Side-chain swaps in a nanobody against Wohlfahrtiimonas molybdenum cofactor guanylyltransferase

The starting design is a nanobody that sits against the molybdenum cofactor guanylyltransferase of Wohlfahrtiimonas, mainly through CDR1 and CDR3. All structures and outcomes here are computed, and none has been measured. Numbering is sequential along each chain and follows no antibody scheme.

Target: MSRIIGLILSGGAGSRLGGVNKGLVDIAGKPLAAHVYDRLAPQVDAVYLSANHDQAAYRNICANIIEDQPEFYRDGPLAGLHSLIPYVDADDLIQVVTCDAPLLPRDLVAVQQDYLRAHQLDAVWPSDGERDHYGVLMVKGRCLPELTQLLKDQKRRIRDFLTQMNSGAVPFADPTAFINGNDSAALERIATILKDKTC

Starting design: QVQLVESGGGLVRTGGSLRLSCAASGSINGFFLFKWYRQAPGLQREWIATIGDGEDSDYASSVEGRFTGSRENEETVYLYLNNLEPEDTAVYYCEVEDLFEDDPYWGQGTQVTVSS

This is the structural model for those sequences.
Amino acid sequence: MSRIIGLILSGGAGSRLGGVNKGLVDIAGKPLAAHVYDRLAPQVDAVYLSANHDQAAYRNICANIIEDQPEFYRDGPLAGLHSLIPYVDADDLIQVVTCDAPLLPRDLVAVQQDYLRAHQLDAVWPSDGERDHYGVLMVKGRCLPELTQLLKDQKRRIRDFLTQMNSGAVPFADPTAFINGNDSAALERIATILKDKTC
Amino acid sequence: QVQLVESGGGLVRTGGSLRLSCAASGSINGFFLFKWYRQAPGLQREWIATIGDGEDSDYASSVEGRFTGSRENEETVYLYLNNLEPEDTAVYYCEVEDLFEDDPYWGQGTQVTVSS
């Protein structure tokens, strides 16, 4: 029986701004990563959170914390995805999200799964007509073992992984659903939308 | 949107040293990768360094042992240019890559000129 496994990526190899992990910054009453968890958890069978730092704080948000393998420590988002390999089966679907996208559609996983199946794809990501959002990636579990050689070849970008398989973009109409909290204006917009409760 | 500010270029004699800096603003994402490139007159832009965490930086063979990269924080990196030679004369560029977006950001470059 195949499962849908969620993966929240909390951070990369760089240092944290002011000693505070981005996912742990409070927005509208709780951590950014907690907003992401609340959007993702109802749509999947289990959620893992990838974090190389602040694991105790992240455990208050998600019970399943994983770290990069020592060989690929701090090697970017592909290292985080690689760390999930022991916990997934080939027939599982994996929904990757970043910890700074708290407005994910509540039907994200269903829409991406339907599209992936209908088009016989190995991986999909949302496109809002302006941008492709590779940080919101759905991929088959059978594709993850290829990460080992990519990381040994020092490939780091999500797109380096995606060129290995049949992949495509899924149309989504609302670009605000995929706003990252990566500047003060974006954080203010996110806080306003979250307080509106209609999303 | 990431804004880049490069500085530290200038005129220096052979054997001299400079420190280049690159400051990125508008992002708190820990998935950025900083790289240094240079472009000598009439040549293609060449990669010279990828800035890691601590001692985790990679260098092109042409500059290894002479150039050292470091990261001050998530937003600022340095490139220390030591034992400069006339062949190091180039415009030096900082590049920031978002590993989830294949959308690199580039600075305007800072000129380094090494005189005999």
């Amino acid at each position: 029986m195949s499962r849908i496994i969620g993966l929240i990526l909390s951070g990369g190899a760089g240092s944290r701004l002011g000693g505070v992990n981005k996912g742990l910054v409070d927005i509208a009453g709780k951590p950014l990563a907690a907003h992401v968890y609340d959007r993702l958890a109802p749509q999947v069978d289990a959620v893992y959170l990838s974090a190389n730092h602040d694991q105790a704080a992240y455990r208050n948000i998600c019970a399943n914390i994983i770290e990069d393998q020592p060989e690929f420590y701090r090697d970017g988002p592909l290292a985080g995805l690689h760390s999930l390999i022991p916990y997934v089966d080939a027939d599982d679907l994996i929904q990757v999200v970043t910890c700074d996208a708290p407005l994910l559609p509540r039907d994200l996983v269903a829409v991406q799964q339907d599209y992936l199946r209908a088009h016989q794809l190995d991986a999909v990501w949302p496109s809002d007509g302006e941008r492709d959002h590779y940080g919101v990636l759905m991929v088959k579990g059978r594709c993850l073992p290829e990460l080992t050689q990519l990381l040994k070849d020092q490939k780091r970008r999500i797109r380096d992984f995606l060129t290995q398989m049949n992949s495509g973009a899924v149309p989504f109409a609302d670009p605000t659903a995929f706003i990252n909290g990566n500047d003060s204006a974006a954080l203010e917009r996110i806080a306003t939308i979250l307080k509106d409760k209609t999303c | 949107q990431v804004q880049l500010v490069e500085s530290g270029g200038g005129l220096v004699r052979t054997g001299g040293s400079l420190r280049l800096s690159c400051a990125a603003s508008g992002s708190i994402n820990g998935f950025f990768l900083f790289k240094w490139y240079r472009q000598a007159p009439g040549l293609q832009r060449e990669w010279i360094a990828t800035i890691g965490d601590g001692e985790d930086s990679d260098y092109a063979s042409s500059v290894e042992g002479r150039f050292t990269g470091s990261r001050e924080n998530e937003e600022t990196v340095y490139l220390y240019l030591n034992n400069l030679e006339p062949e190091d004369t180039a415009v030096y560029y900082c590049e920031v890559e978002d590993l989830f977006e294949d959308d690199p950001y580039w600075g305007q470059g800072t000129q380094v000129t090494v005189s005999s």

In CDR1, Gly30 makes a backbone hydrogen bond with Gly12 in a glycine-rich target loop, while Phe31 lies against target Leu9, Gly11, Gly12, Gly76 and Pro77. In CDR3, Leu99 and Phe100 cover the surface around target Pro77 and Ile158. Binder Asp53, Glu101 and Asp102 form salt bridges with target Arg74, Arg131 and Arg159, respectively.

The first design swaps binder glycine 30, with its backbone bond to target Gly12, to leucine. Predicted binding is much stronger, and this becomes the working design. Leu30 rests against target Ser10, Ser15, Lys22, Thr98 and Cys99, and its backbone bonds with Ala13 and Gly14. The nonpolar side chain probably fills space that glycine leaves empty.

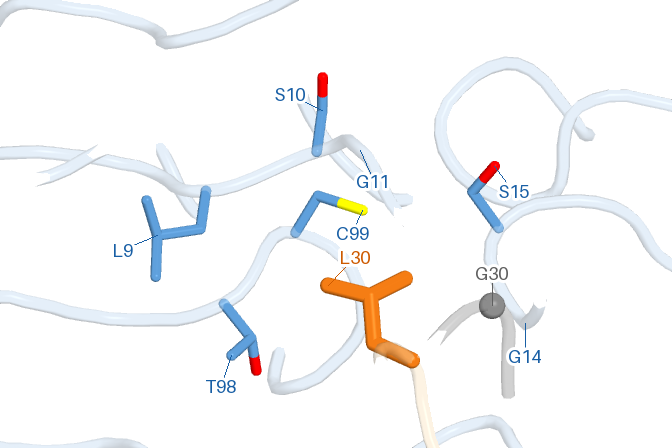
Glycine 30 (gray, old binder overlaid on the new pose) to leucine (orange), with target residues in blue, including Ser10, Thr98 and Cys99. Throughout, dashed lines are the polar contacts of just the one model drawn; some don't hold up in repeat predictions, and the text doesn't count them.

Next, phenylalanine 32, which lies against target Ala13 and Gly14, goes to methionine. The swap is predicted to weaken binding and is dropped. Met32 only grazes target Ala13, and although contacts appear elsewhere, CDR1 loses hydrogen bonds to target Asn182 and Asp183. The rigid ring may brace CDR1 better than a flexible chain does.

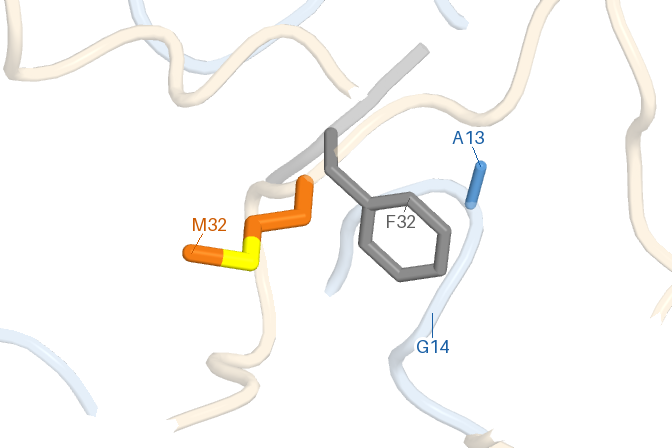
Phenylalanine 32 to methionine, beside target Ala13 and Gly14.

Another design combines leucine 30 to glutamate with leucine 99 to aspartate. Leu30 occupies the site by target Thr98 and Cys99, while Leu99 touches target Pro77, Arg156 and Arg157. The pair is predicted to be severely damaging, and both leucines stay. No reliable pose emerges. Burying charges is a plausible cost, though neither swap can be blamed alone.

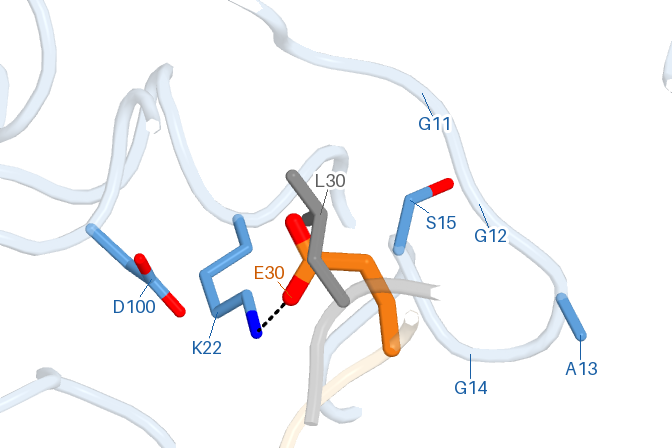
Leucine 30 to glutamate, with target Gly11 through Ser15, Lys22 and Asp100.

In CDR3, glutamate 97, salt-bridged to target Arg157, is swapped to leucine. The change is predicted to be neutral and is not carried forward. Leu97 still leans on the arginine, so nonpolar contact may offset the lost charge pair.

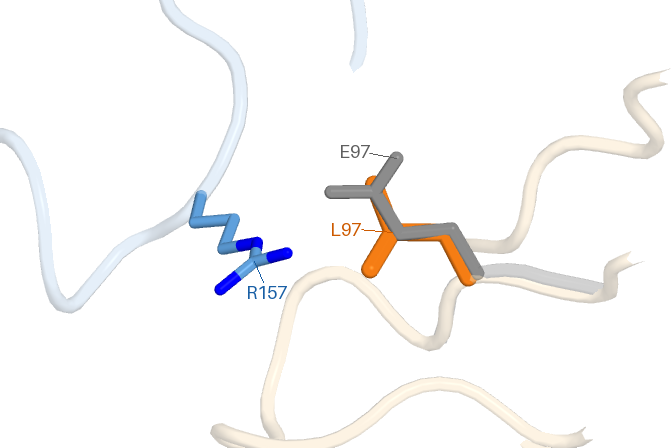
Glutamate 97 to leucine, next to target Arg157.

Serine 27 to asparagine alters a CDR1 residue that hydrogen bonds to target Asp183. This design underperforms in silico, so serine remains. Asn27 hardly reaches the aspartate, and binder Leu30 loses contact with target Lys22. The short hydroxyl side chain seems better placed for this bond than the longer amide.

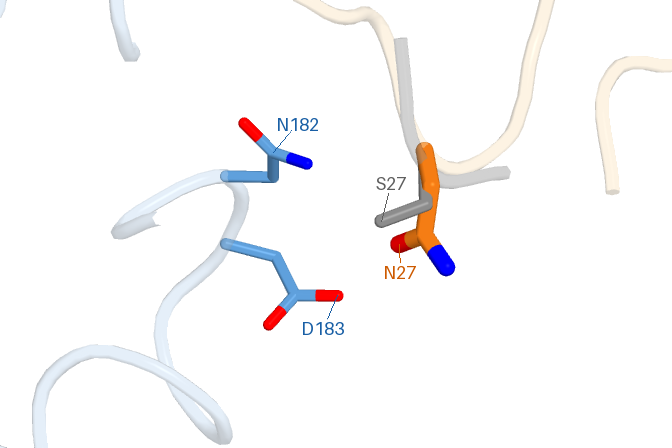
Serine 27 to asparagine, near target Asn182 and Asp183.

Serine 27 to asparagine is then paired with leucine 30 to glutamine, changing the partners of target Asp183 and of the Thr98 site. Predicted binding is weaker, and neither swap is kept. Asn27 meets target Asn182, while Gln30 touches only target Gly11. Glutamine may be too polar for the site, but the asparagine is already unfavorable alone.

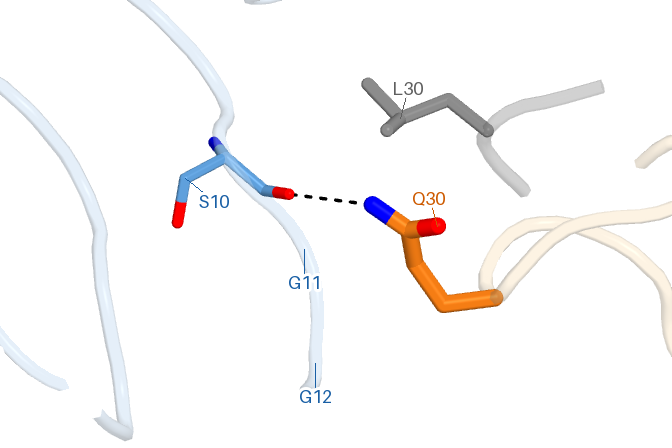
Leucine 30 to glutamine, with the old binder overlaid on the new pose, by target Ser10, Gly11 and Gly12.

The next design takes phenylalanine 32 to leucine and phenylalanine 100 to tyrosine. The former touches target Ala13 and Gly14, the latter target Pro77, Thr98, Gly135 and Ile158. The combination is predicted to be deleterious and is set aside. Tyr100 keeps the old contacts and adds target Leu9, which binder Phe31 loses, while Leu32 has no lasting partner. Either the missing ring or the added hydroxyl could be responsible.

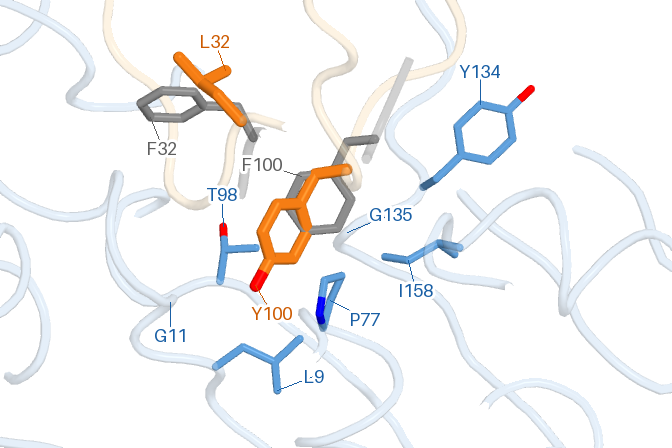
Phenylalanine 100 to tyrosine and phenylalanine 32 to leucine, with target Leu9, Pro77, Thr98 and Ile158.

Serine 27 to leucine comes with leucine 30 to tryptophan, again at the residues facing target Asp183 and the Thr98 site. The result underperforms the working design in silico and is discarded. Trp30 makes broad contact, including a hydrogen bond to target Asp100, but CDR1 loses its bonds to target Asn182 and Asp183. Those losses may outweigh anything the larger ring offers.

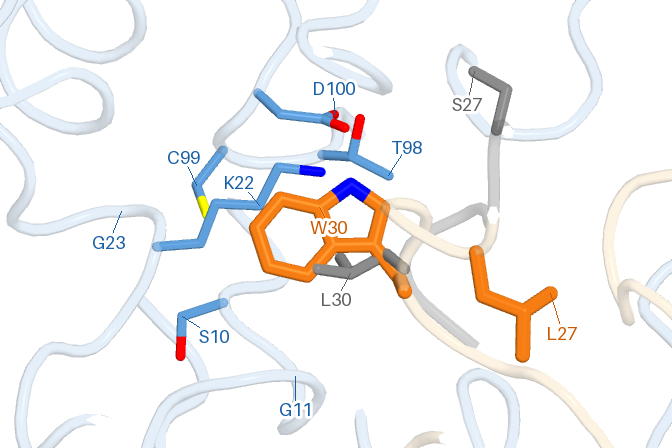
Leucine 30 to tryptophan and serine 27 to leucine, with target Lys22, Thr98, Cys99 and Asp100.

Phenylalanine 100, lying on target Pro77, Thr98, Gly135 and Ile158, is next swapped to isoleucine. This is predicted to be beneficial, and Ile100 joins Leu30 in the working design. It touches target Tyr134 and Ile158. Binder Asp102 gains a salt bridge to target Arg157, and binder Asp53 moves its bridge from target Arg74 to Arg16. A smaller aliphatic side chain may let the surrounding loops settle more favorably, despite touching less itself.

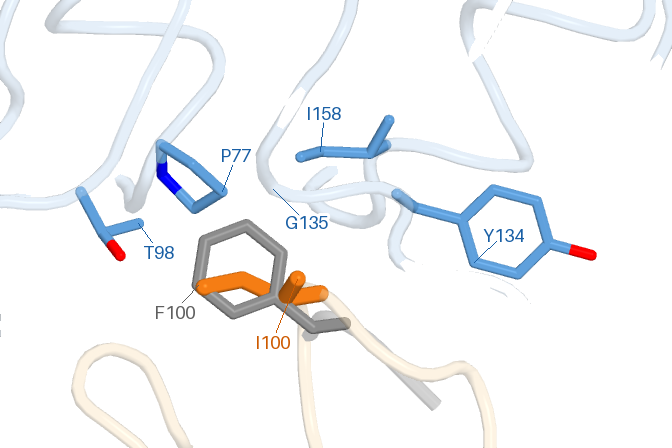
Phenylalanine 100 to isoleucine, among target Pro77, Tyr134, Gly135 and Ile158.

A further design joins serine 27 to asparagine with phenylalanine 31 to glutamate. Ser27 bonds to target Asp183, and Phe31 spans target Leu9, Pro77 and nearby glycines. Predicted binding is far weaker, leaving the working design unchanged. Glu31 bonds to the backbone of target Gly12 but gives up Leu9 and Gly76. The drop exceeds that seen earlier for the asparagine alone, suggesting that a charge suits this nonpolar patch poorly.

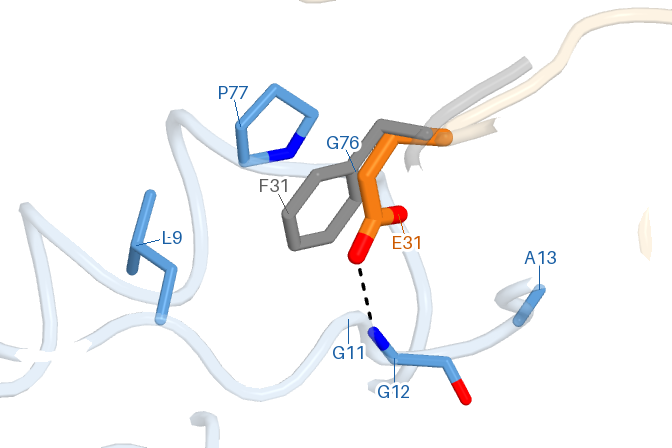
Phenylalanine 31 to glutamate, with target Leu9, Gly12, Gly76 and Pro77.

Phenylalanine 31 to glutamate is also combined with leucine 99 to isoleucine, replacing two residues that both rest on target Pro77. The pair is predicted to be highly deleterious and is rejected. Without a dependable pose, contacts cannot explain the result, although the recurrence of Glu31 casts suspicion on it.

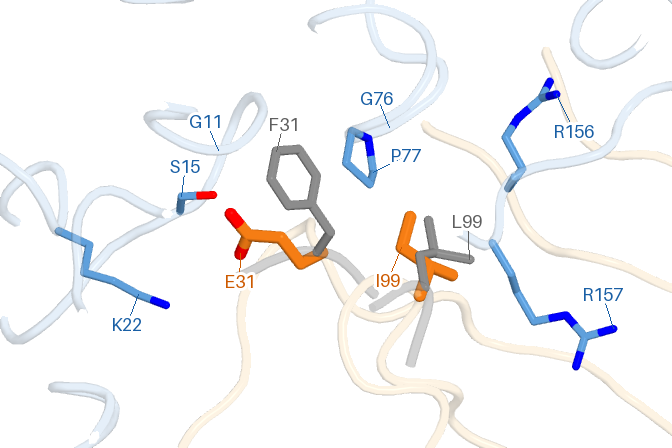
Leucine 99 to isoleucine and phenylalanine 31 to glutamate, with target Gly11, Pro77, Arg156 and Arg157.

In CDR2, aspartate 56, which has no persistent target partner, goes to proline. The swap is predicted to be tolerated, without gain, and is not adopted. Pro56 also stays clear of the target, which probably explains the indifference despite small shifts nearby.

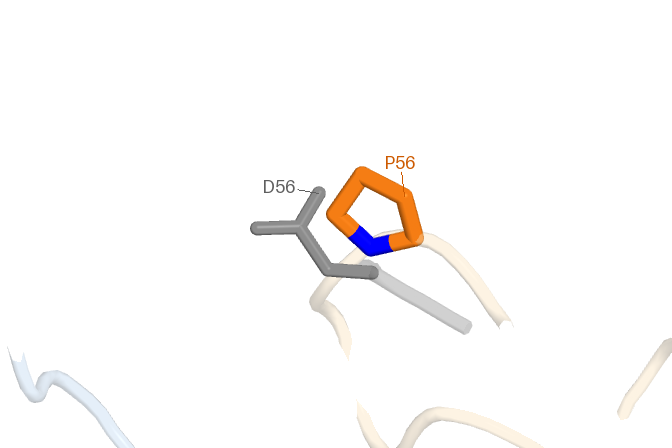
Aspartate 56 to proline, with no target residue near enough to draw.

Asparagine 29 to glycine accompanies proline 104 to aspartate. Asn29 hydrogen bonds to target Asn182, whereas Pro104 makes no stable contact. This design outperforms the working design in silico and replaces it. Asp104 forms a salt bridge with target Arg157. Gly29 barely meets the target, but binder Ile28 and Leu30 now engage target Lys22, while binder Phe32 leaves target Ala13 and Gly14. The new charge pair, a more pliable CDR1, or both could account for the gain.

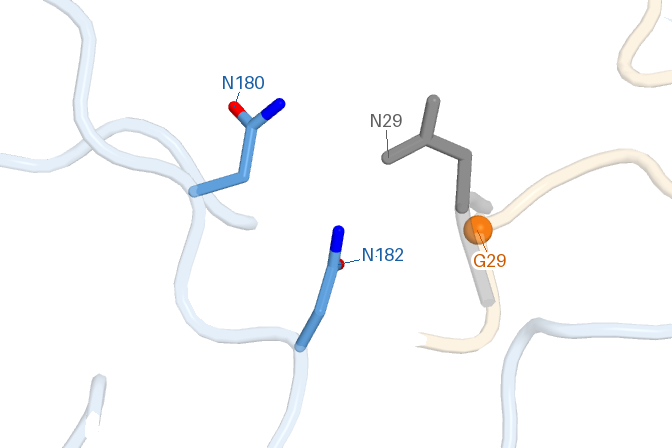
Asparagine 29 to glycine, near target Asn180 and Asn182.

Glycine 29, which skims target Lys22 and Asn182, then goes to histidine, and phenylalanine 31, on target Leu9, Gly11, Gly76 and Pro77, to valine. Together they are predicted to weaken binding, and neither is retained. His29 makes only glancing contacts, and Val31 keeps just target Gly11 and Pro77. Valine may be too short for the patch, though losing glycine's flexibility could also matter.

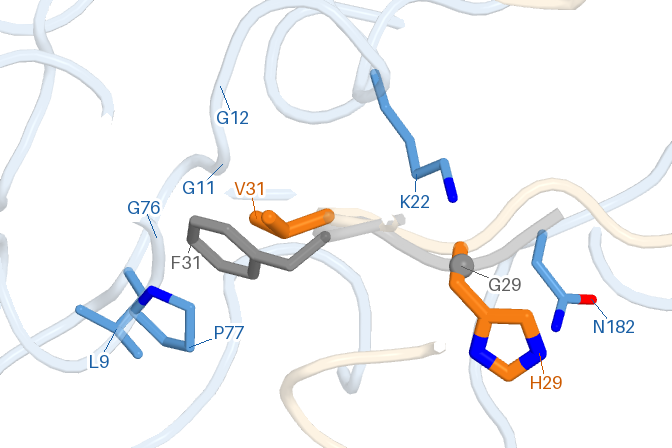
Phenylalanine 31 to valine and glycine 29 to histidine, with target Leu9, Lys22, Pro77 and Asn182.

Leucine 30 to tryptophan is next coupled with aspartate 102 to leucine. Leu30 now touches target Gly11, Lys22, Thr98, Cys99 and Asp100, and Asp102 bridges target Arg157 and Arg159. The design underperforms by a wide margin in silico and is dropped. Trp30 retains only target Lys22, while Leu102 lies against target Tyr134 and Arg159 without pairing charges. Excess bulk and lost salt bridges may both contribute.

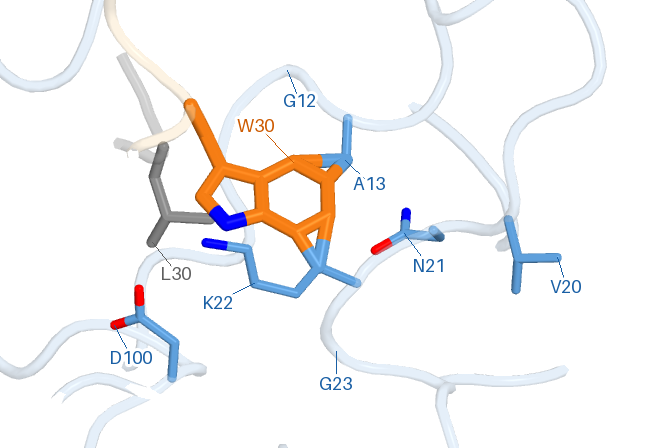
Leucine 30 to tryptophan, beside target Gly12, Lys22 and Asp100.

Isoleucine 100, now resting on target Pro77 and Ile158, is swapped to tyrosine. Predicted binding is much weaker, so isoleucine stays. Tyr100 touches target Leu9, Pro77 and Thr98, while binder Phe31 loses target Leu9, Gly11 and Pro77. As in the earlier tyrosine design, the ring appears to compete with Phe31 for the same surface.

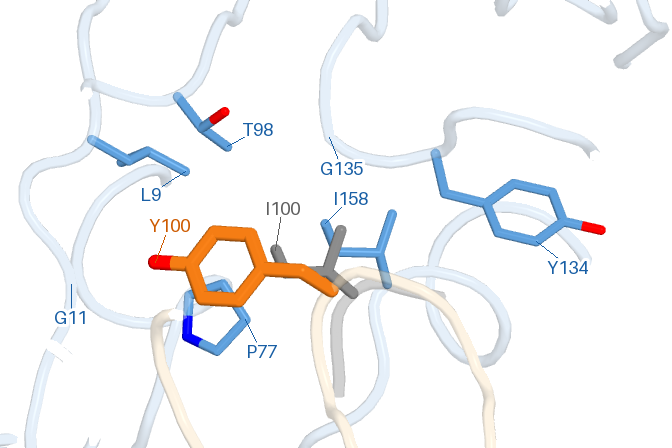
Isoleucine 100 to tyrosine, among target Leu9, Pro77, Thr98 and Ile158.

Aspartate 103 to methionine changes a residue that only brushes target Arg131 and Arg157. The effect is predicted to be neutral, and the working design stands. Met103 merely grazes target Arg157, consistent with a peripheral position.

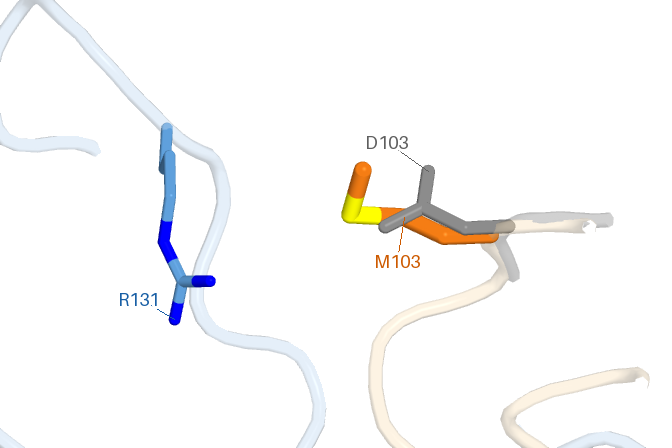
Aspartate 103 to methionine, near target Arg131.

The best design overall carries glycine 30 to leucine, phenylalanine 100 to isoleucine, asparagine 29 to glycine and proline 104 to aspartate. Its interface is modelled with confidence, and its predicted binding is far stronger than that of the starting design.

Final design: QVQLVESGGGLVRTGGSLRLSCAASGSIGLFFLFKWYRQAPGLQREWIATIGDGEDSDYASSVEGRFTGSRENEETVYLYLNNLEPEDTAVYYCEVEDLIEDDDYWGQGTQVTVSS

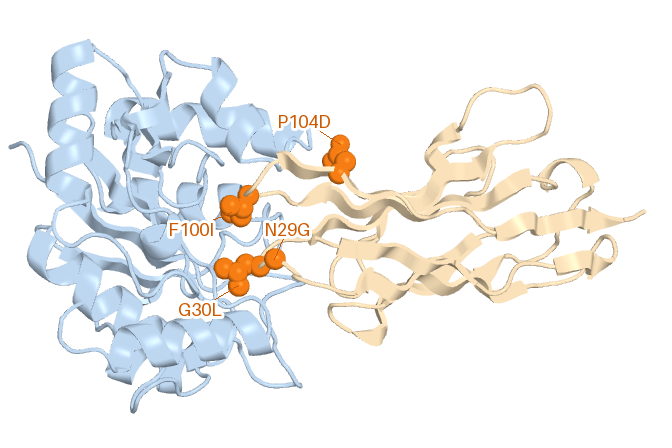
The final complex, with the target pale blue, the binder pale orange and side chains that differ from the start as orange spheres.

Against this target, the predictions favor a closely fitted nonpolar core with an acidic rim. In CDR1 they favor leucine at binder position 30, by target Lys22, Thr98 and Cys99, and phenylalanine at 31, across target Leu9 and Pro77. In CDR3, Leu99 and a compact aliphatic residue at 100 complete the core around target Pro77 and Ile158. At the rim, binder Ser27 supplies a hydrogen bond to target Asp183, and binder Glu101, Asp102 and Asp104 meet target Arg131, Arg157 and Arg159, although the benefit of Asp104 is seen only together with Gly29. Binder positions 56, 97 and 103 each tolerate the one swap tried. The predictions disfavor tyrosine at 100, asparagine at 27 and methionine at 32. On the less certain evidence of paired swaps, they also disfavor acidic residues at 30, 31 or 99, tryptophan at 30, a small side chain at 31 and loss of the charge at 102.